The target is a spore coat protein from Bacillota, possibly a single domain of it.

Target sequence: MEQKNANLSERELMMDMLNSQKQLMSLYSLDLSEAACPKLRNTLGSLFSDVSNDQYKLWDLMNRKGYYPVDQAEKQKLDQAKQKAQQMKPTVN

Starting nanobody, numbered sequentially rather than by an antibody scheme: EVQLVESGGGLVQAGESLRLSCAASGSISNIIIMGWYRQPPGKQREGVAAIDRYELAVYAESVKGRFAISKANAKNTVYLQMNSLRPEDTAVYYCKVFLIDTDYWGQGTQVTVSS

Predicted structure:
Amino acid sequence: MEQKNANLSERELMMDMLNSQKQLMSLYSLDLSEAACPKLRNTLGSLFSDVSNDQYKLWDLMNRKGYYPVDQAEKQKLDQAKQKAQQMKPTVN
Amino acid sequence: EVQLVESGGGLVQAGESLRLSCAASGSISNIIIMGWYRQPPGKQREGVAAIDRYELAVYAESVKGRFAISKANAKNTVYLQMNSLRPEDTAVYYCKVFLIDTDYWGQGTQVTVSS
Repeated sequence: MEQKNANLSERELMMDMLNSQKQLMSLYSLDLSEAACPKLRNTLGSLFSDVSNDQYKLWDLMNRKGYYPVDQAEKQKLDQAKQKAQQMKPTVN
Repeated sequence: EVQLVESGGGLVQAGESLRLSCAASGSISNIIIMGWYRQPPGKQREGVAAIDRYELAVYAESVKGRFAISKANAKNTVYLQMNSLRPEDTAVYYCKVFLIDTDYWGQGTQVTVSS
């Protein structure tokens, strides 16, 4: 069984899922900011939190599978942030 | 442990439809994504469609507009509606579920589309 192409197509599906979940969270956030009914606001807040937790789980799964590629620009930004943090101690976790 | 039971495969003619089912049972509370994969003859297994707990669905480009993935609420059963089937859709179709730290495959069901 060739795993390379299966991993690539699986990675693409999972990336699409992450993007869809991000869009759903954005929609709930906007709806919450416009809701006047306290019950509706509470429900939207819970939905936002639930999707956020699931998105983290999917991200973590992708990371453990090696499917979440580090963009070279993102990697460069991370390396620069690490170097800067080593030059001065952070005061907030 | 999760057990997967697949059904719905068969032989059809091009242009026809089939509906695949996959029922998950066992330790299912941690399933975050359910999906379908396929392995055409002599080719690598490839992803077809996936769906999360909120019924957000994603598809491979080759099946968009023809296939629809859905869930039965409260049963952890996933379906793949396959419309406008083509000979190149011929494959063994596998159900897969993802948990936080592992995944499980179904046994596969054969779909054969004759021209």

All structures and effects described here are computed, and none has been confirmed by experiment.

The first variant, F98L in CDR3, is predicted to bind worse than the starting design. Phe98 lies against the target's Glu10, Met14, Leu61 and Lys65, whereas leucine reaches only Met14 and Leu61. The broad ring probably covers this patch more fully.

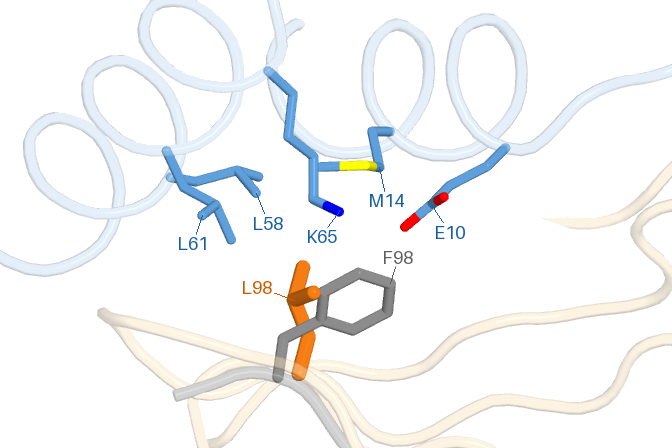
F98L near target Glu10, Met14, Leu61 and Lys65, with the old side chain gray, the new one orange and target residues blue. Here and below, any dashes link polar atoms that lie close in one sampled model; a bond that most other predictions lack is treated as absent in the text.

D101W, also in CDR3, is predicted to bind worse. Asp101 only grazes the target's Arg64, and tryptophan rests against it. The added contact may not repay the loss of a negative charge near that arginine.

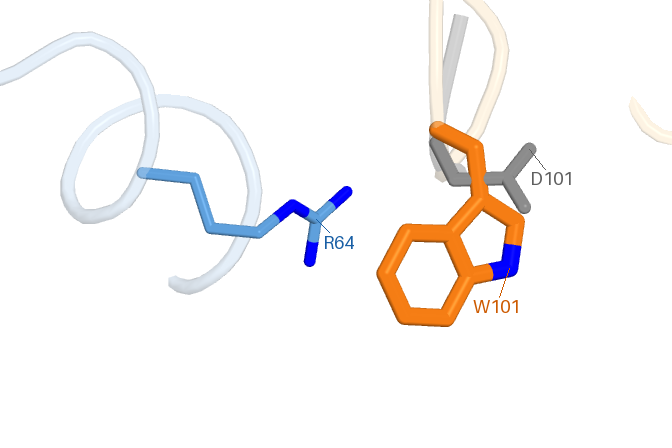
D101W beside target Arg64.

V58T+D101Q leaves predicted binding about the same. In CDR2, Val58 sits on the target's Leu13, Asp16 and Met17. Threonine keeps the latter two and hydrogen-bonds to the Leu13 backbone, while Gln101 hydrogen-bonds to target Arg64. These new bonds bring no net gain.

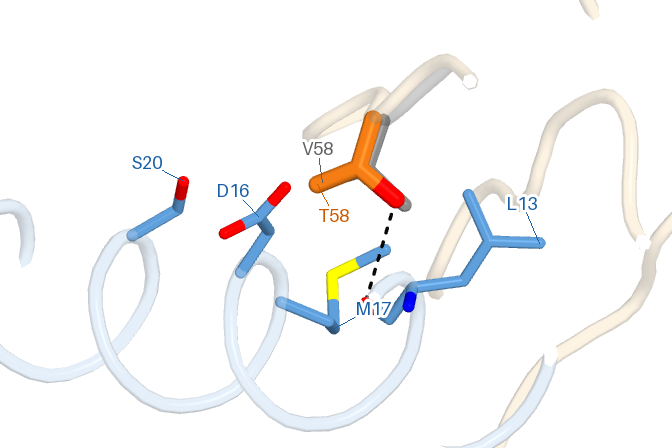
V58T with target Leu13, Asp16, Met17 and Ser20.

On its own, D101Q is predicted to bind worse. Glutamine now merely brushes target Arg64, and the backbone of binder Gly47 loses its hydrogen bond to target Ser9. Removing the charge may again be costly, which would mean that V58T compensated in the previous variant.

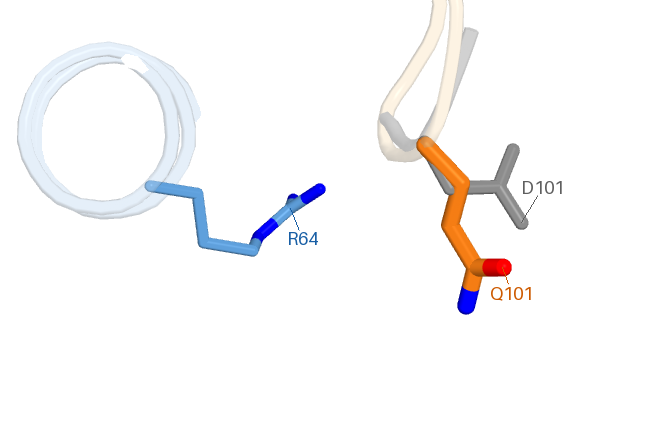
D101Q beside target Arg64.

With I33Y+I100Y, the nanobody is predicted to bind far worse. Ile33 in CDR1 had touched the target's Leu58, while Ile100 in CDR3 lay against Lys57 and made a backbone hydrogen bond to Arg64. The variant cannot be placed reliably on the target, so there are no new contacts to interpret, and neither tyrosine can be singled out.

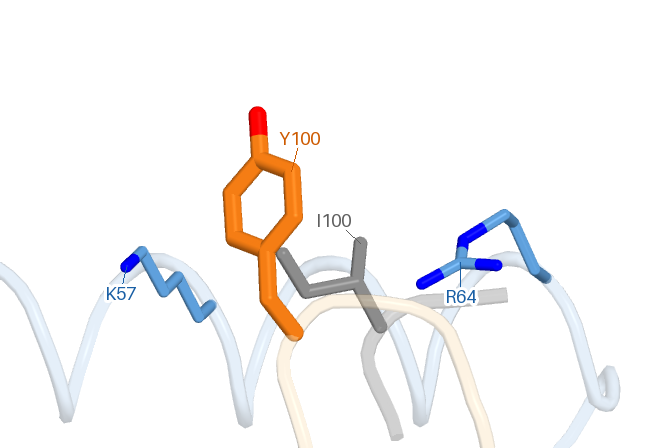
I100Y with target Lys57 and Arg64.

M34T+D103E is predicted to bind better and becomes the current lead. Position 34 in CDR1 makes no consistent target contact before or after, and Glu103 in CDR3 keeps the aspartate's salt bridge to target Lys65. The longer acid might reach more comfortably, but the contacts neither explain the gain nor show which substitution supplies it.

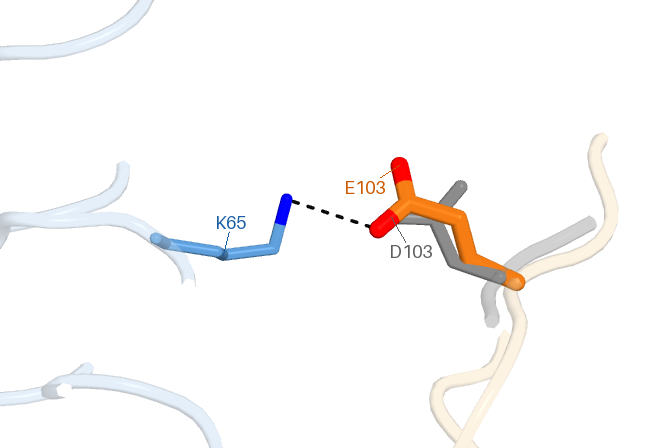
D103E beside target Lys65.

For L56R+Y59G, both in CDR2, predicted binding is essentially that of the current lead. Leu56 nestles against the target's Ser20, Gln21 and Leu24, while arginine keeps Leu24 and hydrogen-bonds to Ser20, possibly an even exchange. Position 59 stays at the fringe of the interface.

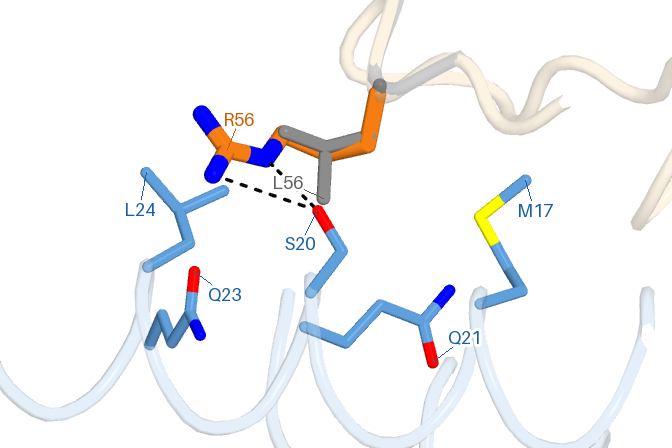
L56R with target Met17, Ser20, Gln21 and Leu24.

L56K is predicted to bind worse. Lysine gives up leucine's packing and only skims target Met17 and Ser20. Unlike arginine, it neither holds Leu24 nor gains a hydrogen bond, which probably matters more than the charge they share.

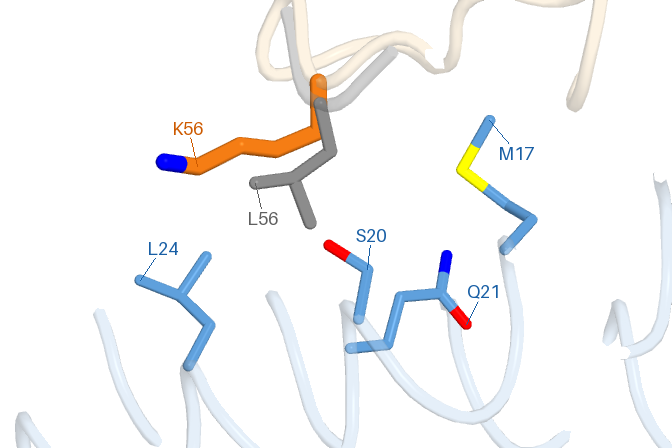
L56K with target Met17, Ser20, Gln21 and Leu24.

The CDR3 pair D101N+E103F is also predicted to bind worse. Asn101 remains marginal to target Arg64, Phe103 cannot form the salt bridge to target Lys65, and binder Phe98 loses that lysine too. Stripping both acids from beside these basic residues is a plausible cause, though their shares cannot be separated.

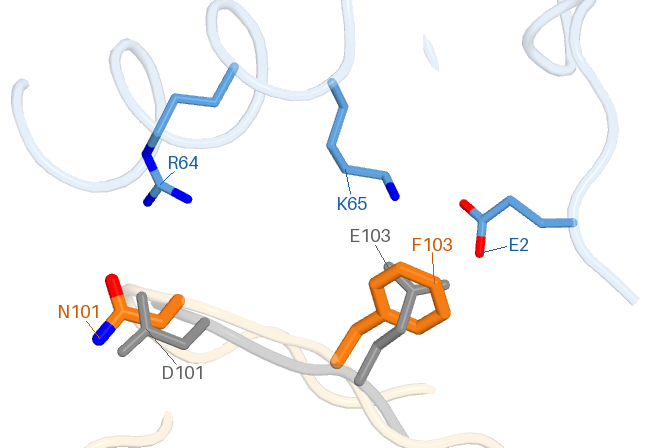
E103F and D101N with target Glu2, Arg64 and Lys65.

L56F yields a variant predicted to bind far worse. The ring retains target Leu24 but loses Ser20 and Gln21. A rigid aromatic seems to fit this stretch of helix poorly, despite being hydrophobic like leucine.

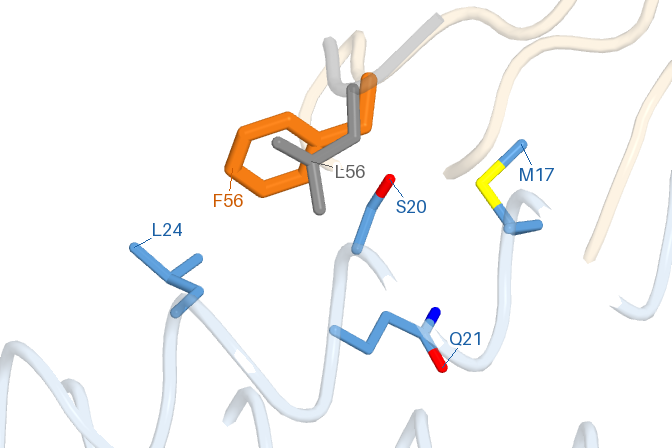
L56F with target Met17, Ser20, Gln21 and Leu24.

I33M is predicted to bind better, and the current lead now carries it along with M34T+D103E. Where isoleucine touched the target's Leu58, methionine settles against Met14 and Met17. Its longer, unbranched side chain probably reaches this hydrophobic patch more easily.

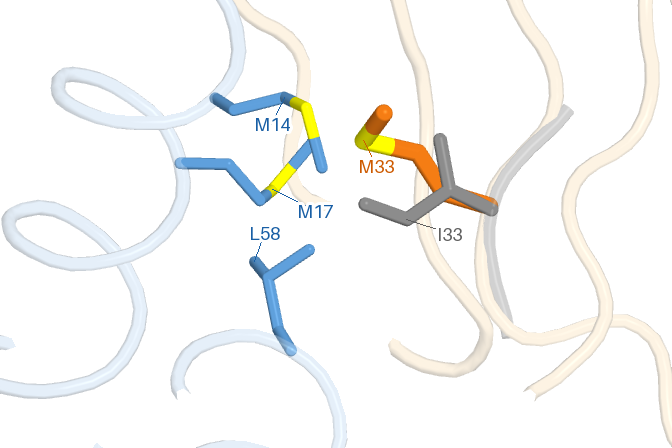
I33M with target Met14, Met17 and Leu58.

Y59M makes no appreciable difference to predicted binding. Tyrosine and methionine both make only glancing contact with the target around Leu13, consistent with a position that contributes little.

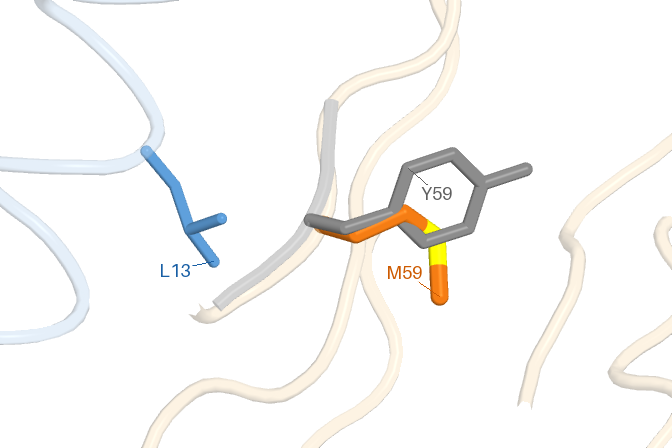
Y59M beside target Leu13.

The variant D52L+E103Q is predicted to bind far worse. In CDR2, Leu52 still touches target Met17 but loses the aspartate's hydrogen bond to Gln21, and Gln103 reduces the salt bridge with target Lys65 to a hydrogen bond. Binder Tyr54 and Leu56 also slip off target Leu24. Either substitution, or both, could be responsible.

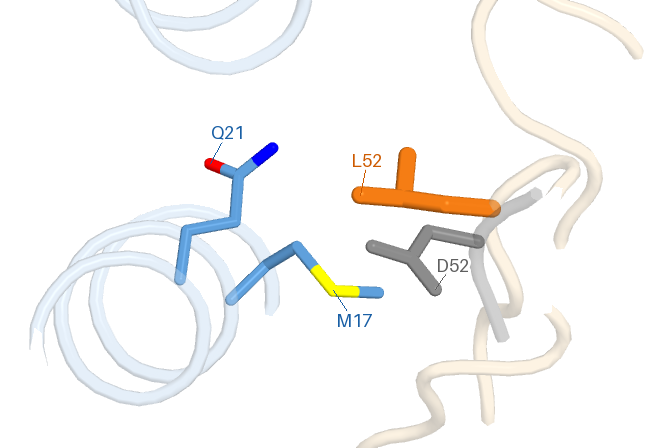
D52L with target Met17 and Gln21.

With M33W, predicted binding holds roughly level. Tryptophan keeps the target's Met14 and Met17 and adds Leu13. There appears to be room for a large ring here, but no reward for going beyond the methionine pair, and Met33 stays.

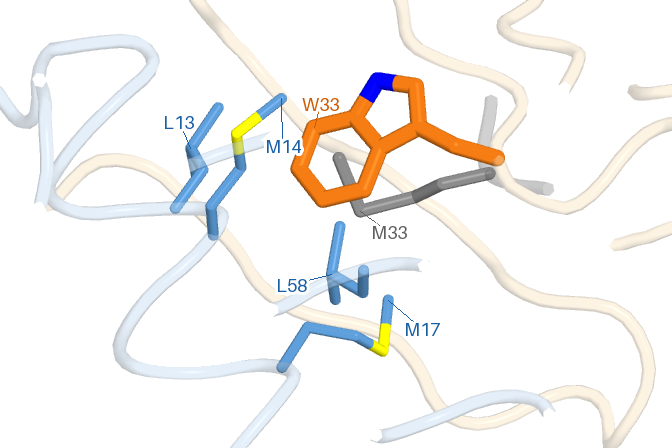
M33W with target Leu13, Met14, Met17 and Leu58.

Y54G in CDR2 is predicted to bind better and joins the current lead. Tyr54 lay against the target's Leu24, Asp50, Val51 and Asp54, hydrogen-bonding to Asp54 and the Asp50 backbone, and glycine gives up nearly all of this. However, binder Arg53 now packs against target Asp54 and is no longer close to the like-charged Lys57, while binder Ile32 gains target Leu58. Removing the ring may let the neighbouring residues seat better.

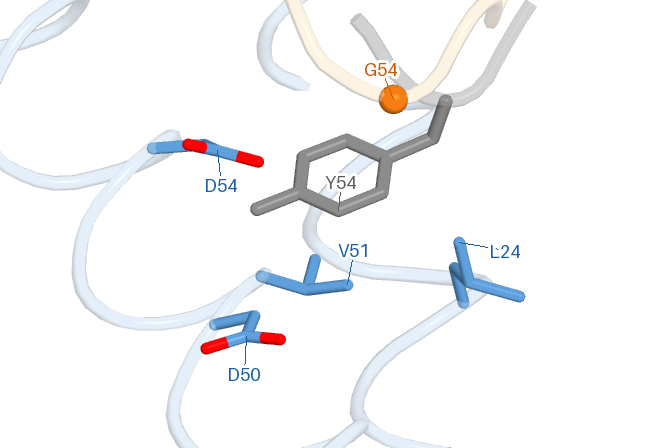
Y54G with target Leu24, Asp50, Val51 and Asp54.

A50F, in CDR2, is predicted to bind about as well as the current lead. Alanine hardly reaches target Met17, whereas phenylalanine contacts Glu10, Leu13 and Met14. It is unclear why the extra packing earns nothing.

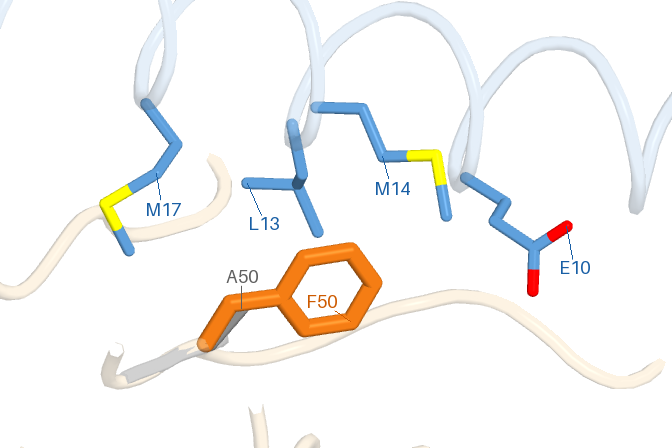
A50F with target Glu10, Leu13, Met14 and Met17.

Predicted binding is likewise little changed by V58A. Alanine keeps target Leu13 but loses Asp16 and Met17, suggesting that valine's wider contact is dispensable.

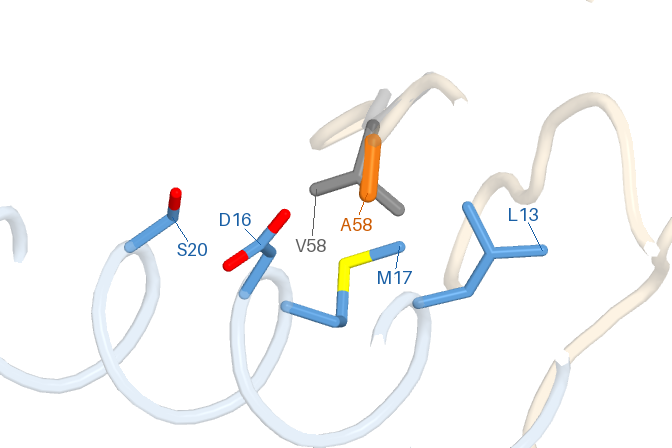
V58A with target Leu13, Asp16, Met17 and Ser20.

N30G+E103R is predicted to bind far worse. In CDR1, Gly30 loses only a faint contact with target Lys57. Arg103 abandons target Lys65 for a salt bridge to Glu10 and a hydrogen bond to Tyr67, and binder Met33 loses target Met14. The charge reversal is the likelier cause, although it is not tested alone.

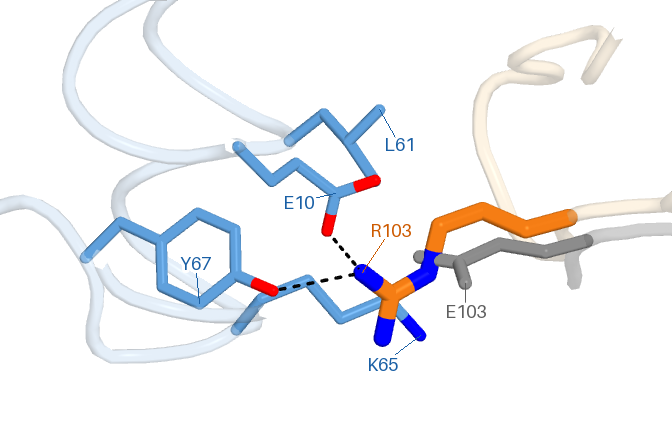
E103R with target Glu10, Leu61, Lys65 and Tyr67.

The best design overall carries I33M+M34T+Y54G+D103E. It is predicted to bind far better than the starting nanobody, with a confidently modelled interface.

Final sequence: EVQLVESGGGLVQAGESLRLSCAASGSISNIIMTGWYRQPPGKQREGVAAIDRGELAVYAESVKGRFAISKANAKNTVYLQMNSLRPEDTAVYYCKVFLIDTEYWGQGTQVTVSS

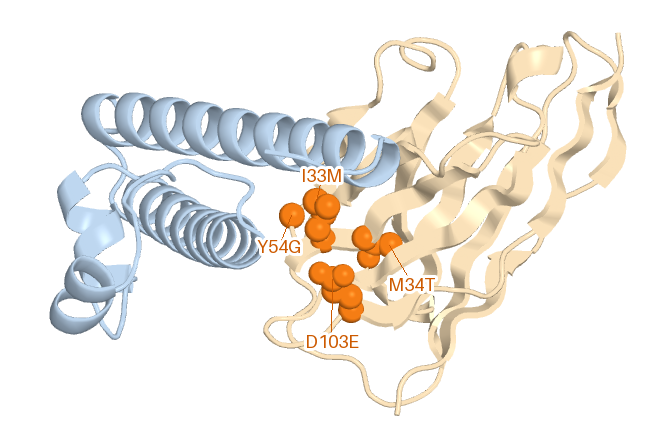
The final complex, with the target pale blue, the binder pale orange and side chains that differ from the start as orange spheres.

On this helical target, the predictions favor a hydrophobic centre with well-placed polar partners around it. That means methionine or tryptophan at binder position 33 against target Met14 and Met17, phenylalanine at 98 over Met14 and Leu61, and leucine at 56 against Ser20, Gln21 and Leu24. Glycine is preferred to tyrosine at 54, while positions 50, 58 and 59 tolerate the changes tried.

The favored polar pattern pairs binder Glu103 with target Lys65, binder Asp52 with target Gln21 and binder Asp101 loosely with target Arg64, although the evidence for the first two comes from combined substitutions. Binder Tyr37 and Lys96 on target Glu10, and binder Arg53 on target Asp54, persist in the final model but are never varied.

The predictions argue against phenylalanine or lysine at 56, leucine at 98, tyrosines at 33 and 100 together, and removing the CDR3 acids. Extra contacts alone do not ensure better predicted binding.